# Antibody Fv design against a Cardiobacterium plasmid stabilisation system protein

Target sequence: MYRIRWRNLATAALEDIAAYIAEDNYYAAMRMVGKIRSATDNMIAFMPWMFPADDNRPDLRICTLARPYLIYYRILEDEYTVEIIDIIHAARGSKR

Starting Fv, numbered sequentially along each chain: VH: EVQLQQSGAELVKPGASVKLSCTASGFISRLSESHWVKQRPEQGLEWIGRISIKKGNTKYDPKFQGKATITADTSSNTAYLQLSSLTSEDTAVYYCARGFTMSYWGQGTTLTVSS VL: DIVLTQSQKFMSTSVGDRVSVTCKASQNVNFFLAWYQQKPGQSPKALIYSAFLRASGVPDRFTGSGSGTDFTLTISNVQSEDLAEYFCQQNYGFPFTFGGGTKLEIK

This is the structural model for those sequences.
Amino acid sequence: MYRIRWRNLATAALEDIAAYIAEDNYYAAMRMVGKIRSATDNMIAFMPWMFPADDNRPDLRICTLARPYLIYYRILEDEYTVEIIDIIHAARGSKR
Amino acid sequence: EVQLQQSGAELVKPGASVKLSCTASGFISRLSESHWVKQRPEQGLEWIGRISIKKGNTKYDPKFQGKATITADTSSNTAYLQLSSLTSEDTAVYYCARGFTMSYWGQGTTLTVSS
Amino acid sequence: DIVLTQSQKFMSTSVGDRVSVTCKASQNVNFFLAWYQQKPGQSPKALIYSAFLRASGVPDRFTGSGSGTDFTLTISNVQSEDLAEYFCQQNYGFPFTFGGGTKLEIK
Repeated sequence: MYRIRWRNLATAALEDIAAYIAEDNYYAAMRMVGKIRSATDNMIAFMPWMFPADDNRPDLRICTLARPYLIYYRILEDEYTVEIIDIIHAARGSKR
Repeated sequence: EVQLQQSGAELVKPGASVKLSCTASGFISRLSESHWVKQRPEQGLEWIGRISIKKGNTKYDPKFQGKATITADTSSNTAYLQLSSLTSEDTAVYYCARGFTMSYWGQGTTLTVSS
Repeated sequence: DIVLTQSQKFMSTSVGDRVSVTCKASQNVNFFLAWYQQKPGQSPKALIYSAFLRASGVPDRFTGSGSGTDFTLTISNVQSEDLAEYFCQQNYGFPFTFGGGTKLEIK
């Protein structure tokens, strides 16, 4: 499995997502954190090539397993590492 | 460099009030959740409360209601802890922590209440 | 209030050993249990959240386990820099509460 490395932007995004959900439901917030971490640690780390590249940035890939959030990552083959770049709400407004 | 910077040490008299500050910079400034934690050597860590920097809504431990007031300034990414009617029991180190999981901590502010 | 009990106040170990710090909650907190490290003279540092998820930059030798009421932080291959106090904290319900701490001493 690939090693997973989190950029500060992605770590901050995860925290912000959790805080937003927790205003209404702490259990739902923690479940979403778990869903995102399962996508990165269990799927992206195992088969990082399974998700499509971004049309505008072909060095980035987009994992859709944690709906409604999109997980942006890149593959550093020389280091056998996946780098989690950002996490963005699919609807939008969340333009990065 | 510290990206979550707290105000300096305070020496105050009983009965006074004090206002401590905690300013986020860099990527930490994106995190809306801000918490305050009290630490005394024999009492360990005590969560005082939290504020949403963006929305201003607060939640407190009932033990600190009336003692502590948490406010924030969104434009400067600063959270504040005001402590009123100070007694020797308020002598402690006060930390701010940022993030839903309290992952980022300031350096702490030592408050000494002495006659 | 949810009380977290760390029955071991002090622990002594050696470099290279494996040590386990325990935390018991007075009621079911599901997986909503975090671990913090505080080195002498320093602020707390997040190690584990959601019982088993390592915070960014935390070495693999730190692992969390448990759910419900019984939780464990395990430090494998203890290093001299692991000299610290370790606290559990629940964020299952308000007010958030901390365990009393476990001081780890390295021989």

All structures and binding effects described here came from computation rather than measurement.

## Heavy-chain E33->I + light-chain Y92->F

Heavy-chain E33 rested against target A19, and light-chain Y92 only grazed target Y27. The two swaps yielded a binder predicted to grip the target more firmly than the starting design, and both were kept.

I33 still met A19, F92 settled against Y27, and light-chain N91 gained a backbone hydrogen bond with target Y26. Heavy-chain T101 lost its packing against target E15. Both swaps removed polar groups next to hydrophobic side chains, which may have made burial easier, though neither was tested alone.

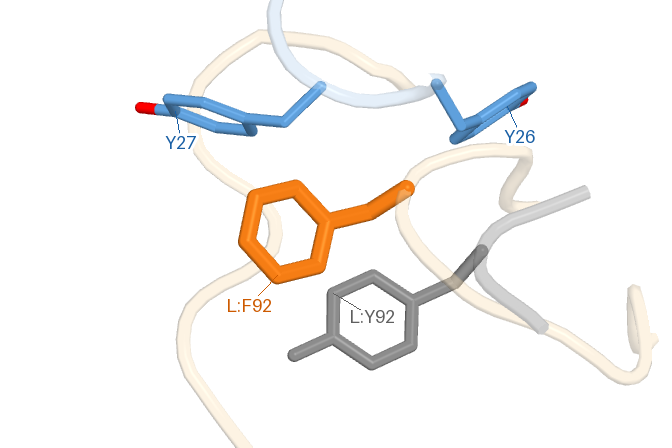
Light-chain Y92->F near target Y26 and Y27, with the old side chain gray, the new one orange and target residues blue. These views use one predicted model apiece and draw its polar contacts as dashes; a bond that most other predictions lack is treated as absent in the text.

## Heavy-chain F27->Y + F100->Y

Heavy-chain F27 touched target N8 and T11, while F100, in CDR-H3, lay among target A18, A19, A22, Y26 and M30. The predicted effect on binding, judged against the best design so far, was a large reduction, and the pair was dropped.

The mutant could not be placed on the target with confidence. The largely nonpolar surroundings of F100 may have had no place for a hydroxyl, but this pair could not separate the two positions.

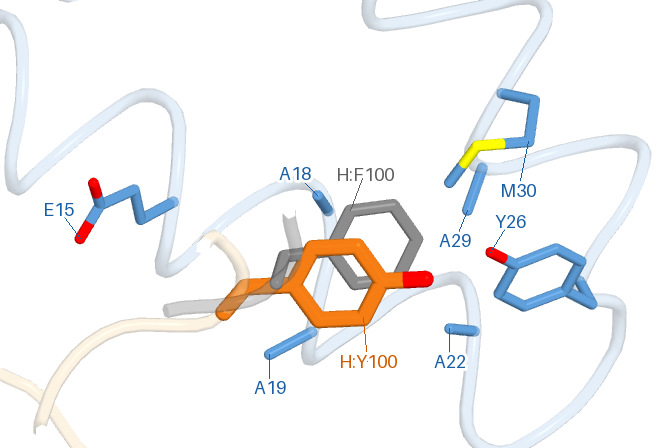
Heavy-chain F100->Y with target E15, A18, A19, A22, Y26, A29 and M30.

## Light-chain F32->W + L53->Y

Light-chain F32 lay against target Y27 and M30, and L53 against target R37. With these swaps, the binder's engagement with the target was expected to be roughly preserved, and neither was carried forward.

W32 kept M30 but lost Y27, while Y53 kept R37 and reached target D41. Light-chain Y49 added packing against R37, and heavy-chain F100 lost target A19. The larger aromatics seemed to trade one contact for another.

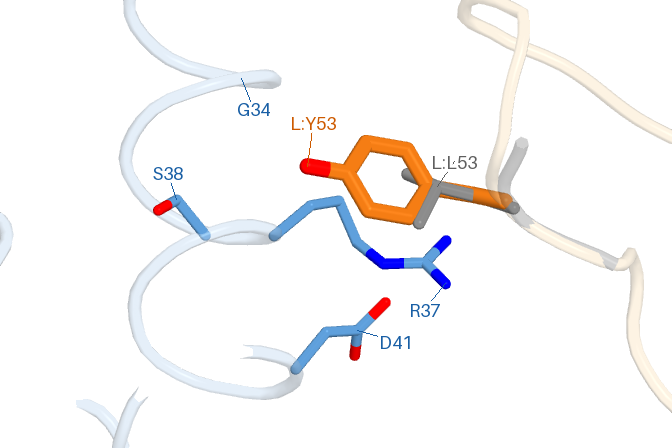
Light-chain L53->Y with target G34, R37, S38 and D41.

## Heavy-chain N57->Y

Heavy-chain N57, in CDR-H2, had no steady contact with the target. With tyrosine there, the binder was predicted to bind far more avidly, and this mutant became the best design so far.

Y57 leaned on target D24, and the pose shifted. Heavy-chain R30 gained a salt bridge with target D16, and heavy-chain S32 a hydrogen bond with target E23. Heavy-chain F27 left target N8 and T11, and heavy-chain L31 left target E15. The benefit probably came from this reseating against acidic residues as well as from the ring itself.

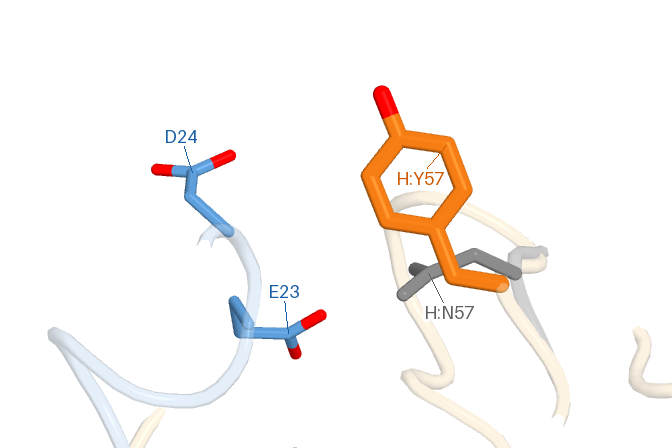
Heavy-chain N57->Y near target E23 and D24, with the old binder laid onto the new pose.

## Heavy-chain Y57->R + light-chain S50->W

Heavy-chain Y57 touched target D24, and light-chain S50 made a backbone hydrogen bond with target R37. In the model, the swaps left the complex about as stable as before, so they were set aside.

R57 hydrogen-bonded to the backbone of D24. W50 kept the R37 bond and spread over target L14, E15 and V33, while heavy-chain S52 lost its bond to the backbone of target E23. Either arginine could stand in for tyrosine, or the tryptophan offset a loss.

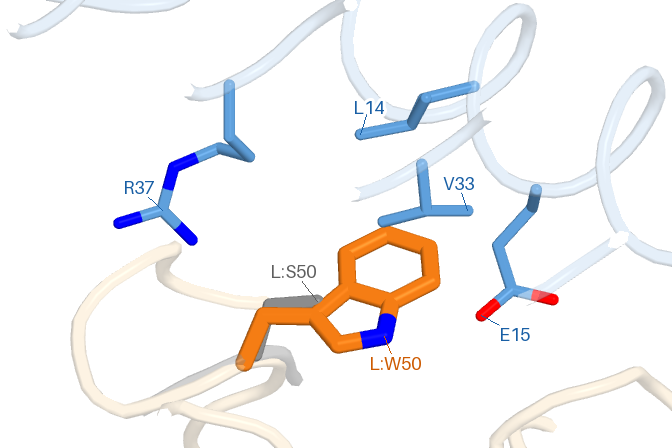
Light-chain S50->W with target L14, E15, V33 and R37.

## Heavy-chain K55->R + F100->L

Heavy-chain K55 touched target E23 and formed a salt bridge with D24. Heavy-chain F100 sat among target A18, A19, A22, Y26 and A29. The resulting binder was predicted to grip much less firmly than the best design so far and was discarded.

No reliable pose emerged. Arginine retained the positive charge, so the likelier cause was that leucine could not fill the space of the flat phenyl ring, although the swaps were not separated.

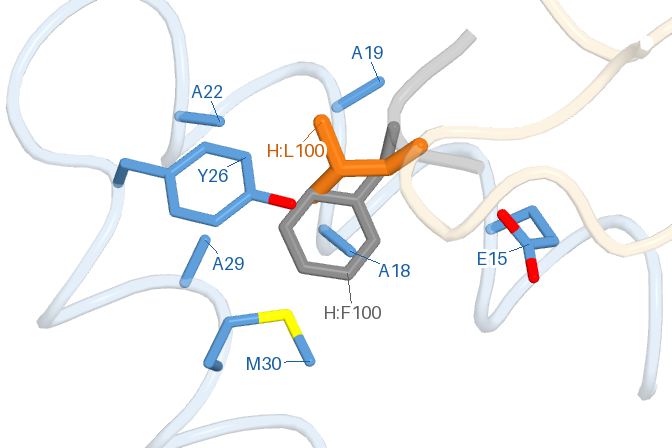
Heavy-chain F100->L with target E15, A18, A19, A22, Y26, A29 and M30.

## Heavy-chain F100->Y

This mutant changed only heavy-chain F100, the ring lying against target Y26 and the neighboring alanines. The computed effect on binding was a large reduction, and phenylalanine stayed.

Again the binding position was uncertain. One added hydroxyl was enough, so this swap could also account for the result of F27->Y + F100->Y. The site appeared to need a close, nonpolar fit.

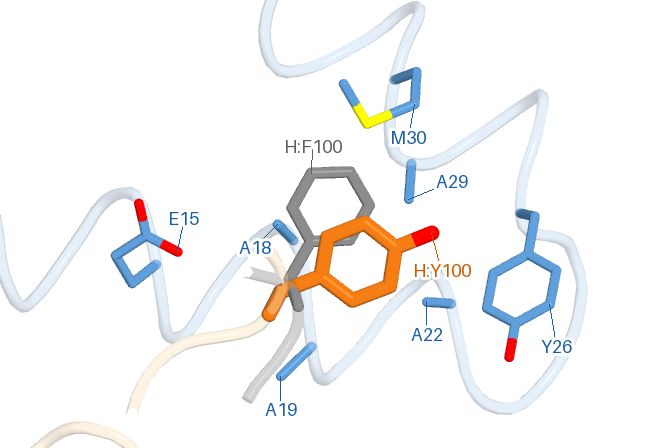
Heavy-chain F100->Y with target E15, A18, A19, A22, Y26, A29 and M30.

## Heavy-chain K54->R + T101->S

Heavy-chain K54 only brushed target E23, while T101 hydrogen-bonded to target E15 through both backbone and side chain. Once the binder took on these swaps, its predicted engagement was enhanced, and both were kept.

R54 formed a salt bridge with E23, and S101 retained the bonds to E15. Arginine's longer reach and broad charged group offered a plausible explanation, but a contribution from serine could not be excluded.

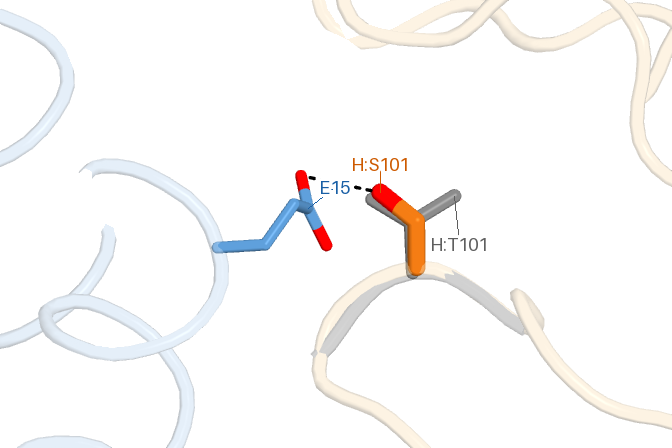
Heavy-chain T101->S beside target E15.

## Heavy-chain S29->Y + light-chain F31->L + F52->S

Heavy-chain S29 made marginal contact with target D16 and A19. Light-chain F31 covered target V33, G34 and R37, and light-chain F52 met target W6 and R37. With all three swaps, the modelled binder bound more avidly and became the best design so far.

Y29 lay against target D16 and Y20. L31 retained only R37, and S52 hydrogen-bonded to it. Light-chain S50 added a hydrogen bond to R37, and light-chain L53 gained packing against it. Removing two bulky rings may have let polar partners reach this arginine, though no swap was isolated.

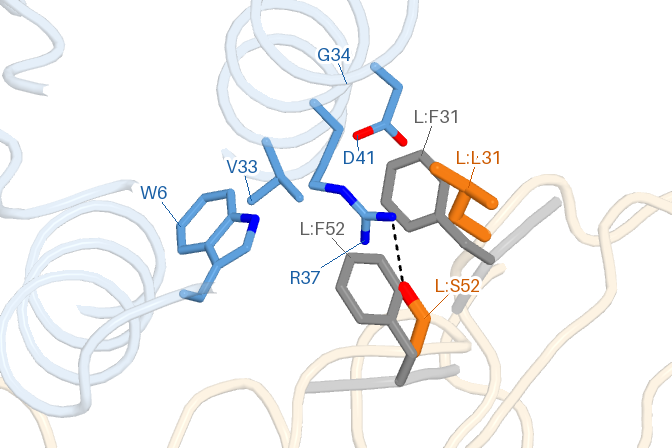
Light-chain F31->L + F52->S with target W6, V33, G34, R37 and D41.

## Heavy-chain I28->T

Heavy-chain I28, in CDR-H1, had no consistent target contact. The swap left the predicted stability of the complex essentially unchanged and was not kept.

T28 just skimmed target D16, apparently too lightly to matter.

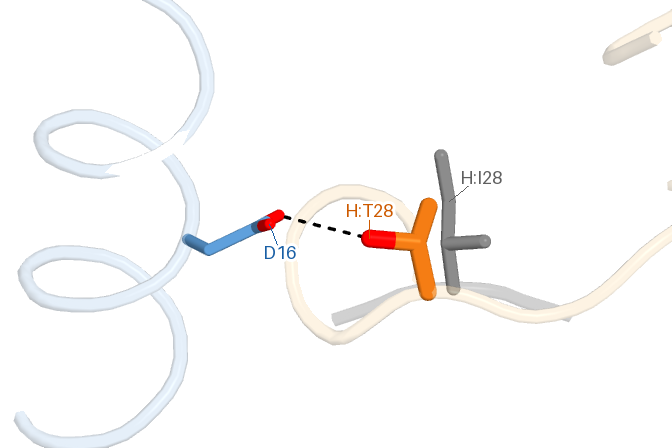
Heavy-chain I28->T near target D16.

## Heavy-chain Y29->K

Heavy-chain Y29 rested on target D16 and Y20. Lysine yielded a binder expected to grip about as firmly as the best design so far, which kept its tyrosine.

K29 found no steady partner, and heavy-chain R30 lost its packing against D16. The lost contacts seemed to contribute little, hinting that the earlier three-swap gain owed more to the light chain.

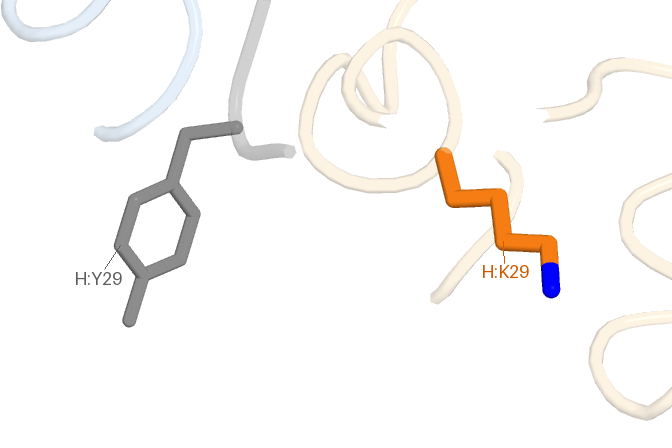
Heavy-chain Y29->K, with the old binder laid onto the new pose and no target residue near enough to draw.

## Light-chain F32->L + Y49->Q + F96->I

Light-chain F32 touched target M30 and V33, framework residue Y49 touched target T11, and F96 touched target Y26. The predicted effect on binding was a reduction, and the swaps were dropped.

L32 kept only M30, Q49 still met T11, and I96 nearly lost Y26. Light-chain N91 also lost its backbone bond with Y26. The smaller side chains probably covered this hydrophobic surface less well, though their individual shares remained unknown.

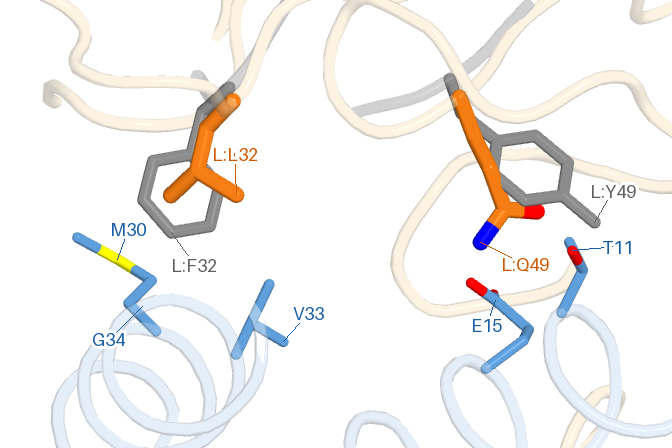
Light-chain F32->L + Y49->Q with target T11, E15, M30, V33 and G34.

## Light-chain R54->G

Light-chain R54, in CDR-L2, had only a glancing contact with target T11. With glycine there, engagement was expected to be roughly preserved, and the swap was not adopted.

G54 touched T11 just as faintly, suggesting that the arginine side chain did little in this pose.

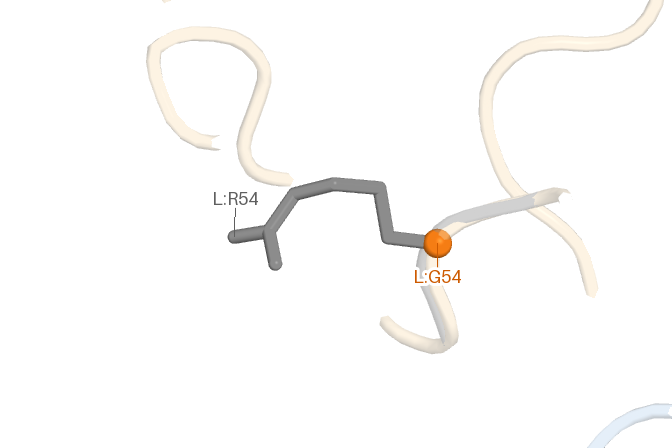
Light-chain R54->G, with no target residue near enough to draw.

## Heavy-chain S32->R

Heavy-chain S32 sat against target E23 and hydrogen-bonded to it. With arginine, the binder was predicted to bind more avidly, and the swap was carried forward.

R32 stayed against E23 and formed a salt bridge with it, while heavy-chain K55 lost its packing there. Replacing a neutral hydrogen bond with a charge pair likely suited this acidic patch.

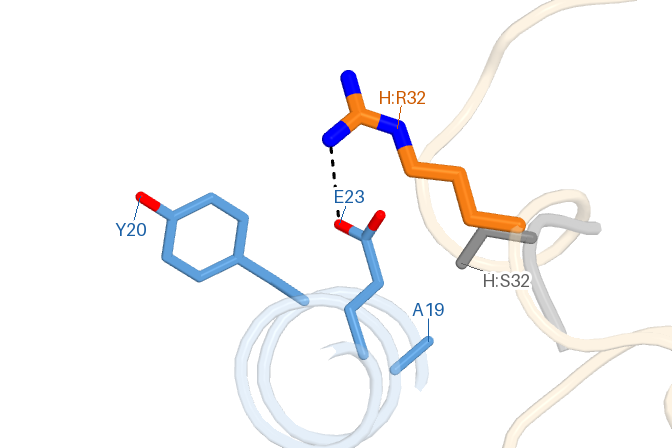
Heavy-chain S32->R with target A19, Y20 and E23.

## Heavy-chain S52->D + F100->W + light-chain S52->G

Heavy-chain S52 hydrogen-bonded to the backbone of target E23, and F100 occupied its site by target A18, A19, A22, Y26 and A29. Light-chain S52 hydrogen-bonded to target R37. In the model, the swaps strongly destabilized the complex, and none was kept.

D52 put a negative charge beside E23, and G52 almost lost R37. W100 added target E15 and M30 but lost A29. The pose shifted, and despite new contacts elsewhere, heavy-chain Y29 left target D16 and Y20. Charge repulsion, an oversized ring and the lost hydrogen bonds could each have contributed.

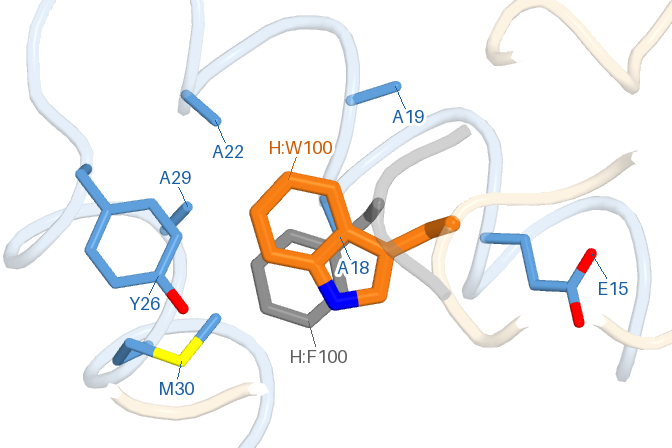
Heavy-chain F100->W with target E15, A18, A19, A22, Y26, A29 and M30.

## Final design

The best design overall carried heavy-chain S29->Y + S32->R + E33->I + K54->R + N57->Y + T101->S and light-chain F31->L + F52->S + Y92->F. It was predicted to bind far better than the starting design, with a confidently modelled interface.

Final sequence: VH: EVQLQQSGAELVKPGASVKLSCTASGFIYRLRISHWVKQRPEQGLEWIGRISIRKGYTKYDPKFQGKATITADTSSNTAYLQLSSLTSEDTAVYYCARGFSMSYWGQGTTLTVSS VL: DIVLTQSQKFMSTSVGDRVSVTCKASQNVNLFLAWYQQKPGQSPKALIYSASLRASGVPDRFTGSGSGTDFTLTISNVQSEDLAEYFCQQNFGFPFTFGGGTKLEIK

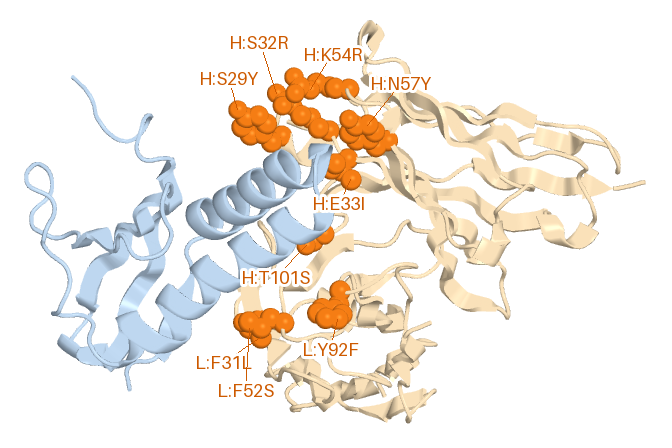
The final complex, with the target pale blue, the binder pale orange and side chains that differ from the start as orange spheres.

## What the target wants from a binder

The predictions favored phenylalanine at heavy-chain 100, fitted against target A18, A19, A22, Y26 and A29. Nearby, they favored hydrophobic cover: heavy-chain I33 over target A19 and A22, and light-chain F32, F92, F94 and F96 over target Y26, M30 and V33.

Along the target's acidic stretch, they favored positive charges and hydrogen-bond donors. Heavy-chain R30 paired with target D16, R32 and R54 with E23, and K55 with D24, while heavy-chain S101 bonded to target E15 and S52 to the E23 backbone. Heavy-chain 57 benefited from a larger side chain reaching D24, with tyrosine giving the largest predicted gain from a single swap. Around target R37, the favored arrangement had serines at light-chain 50 and 52, flanked by light-chain L31 and L53.

The swaps tried at heavy-chain 28 and 29 and light-chain 54 made little predicted difference on their own. The clearest thing to avoid was replacing heavy-chain F100: every mutant that did so fared far worse, although only tyrosine was tested alone. On the evidence of combined swaps, the predictions also argued against an acidic residue beside target E23 and against shrinking light-chain F32, Y49 and F96 together.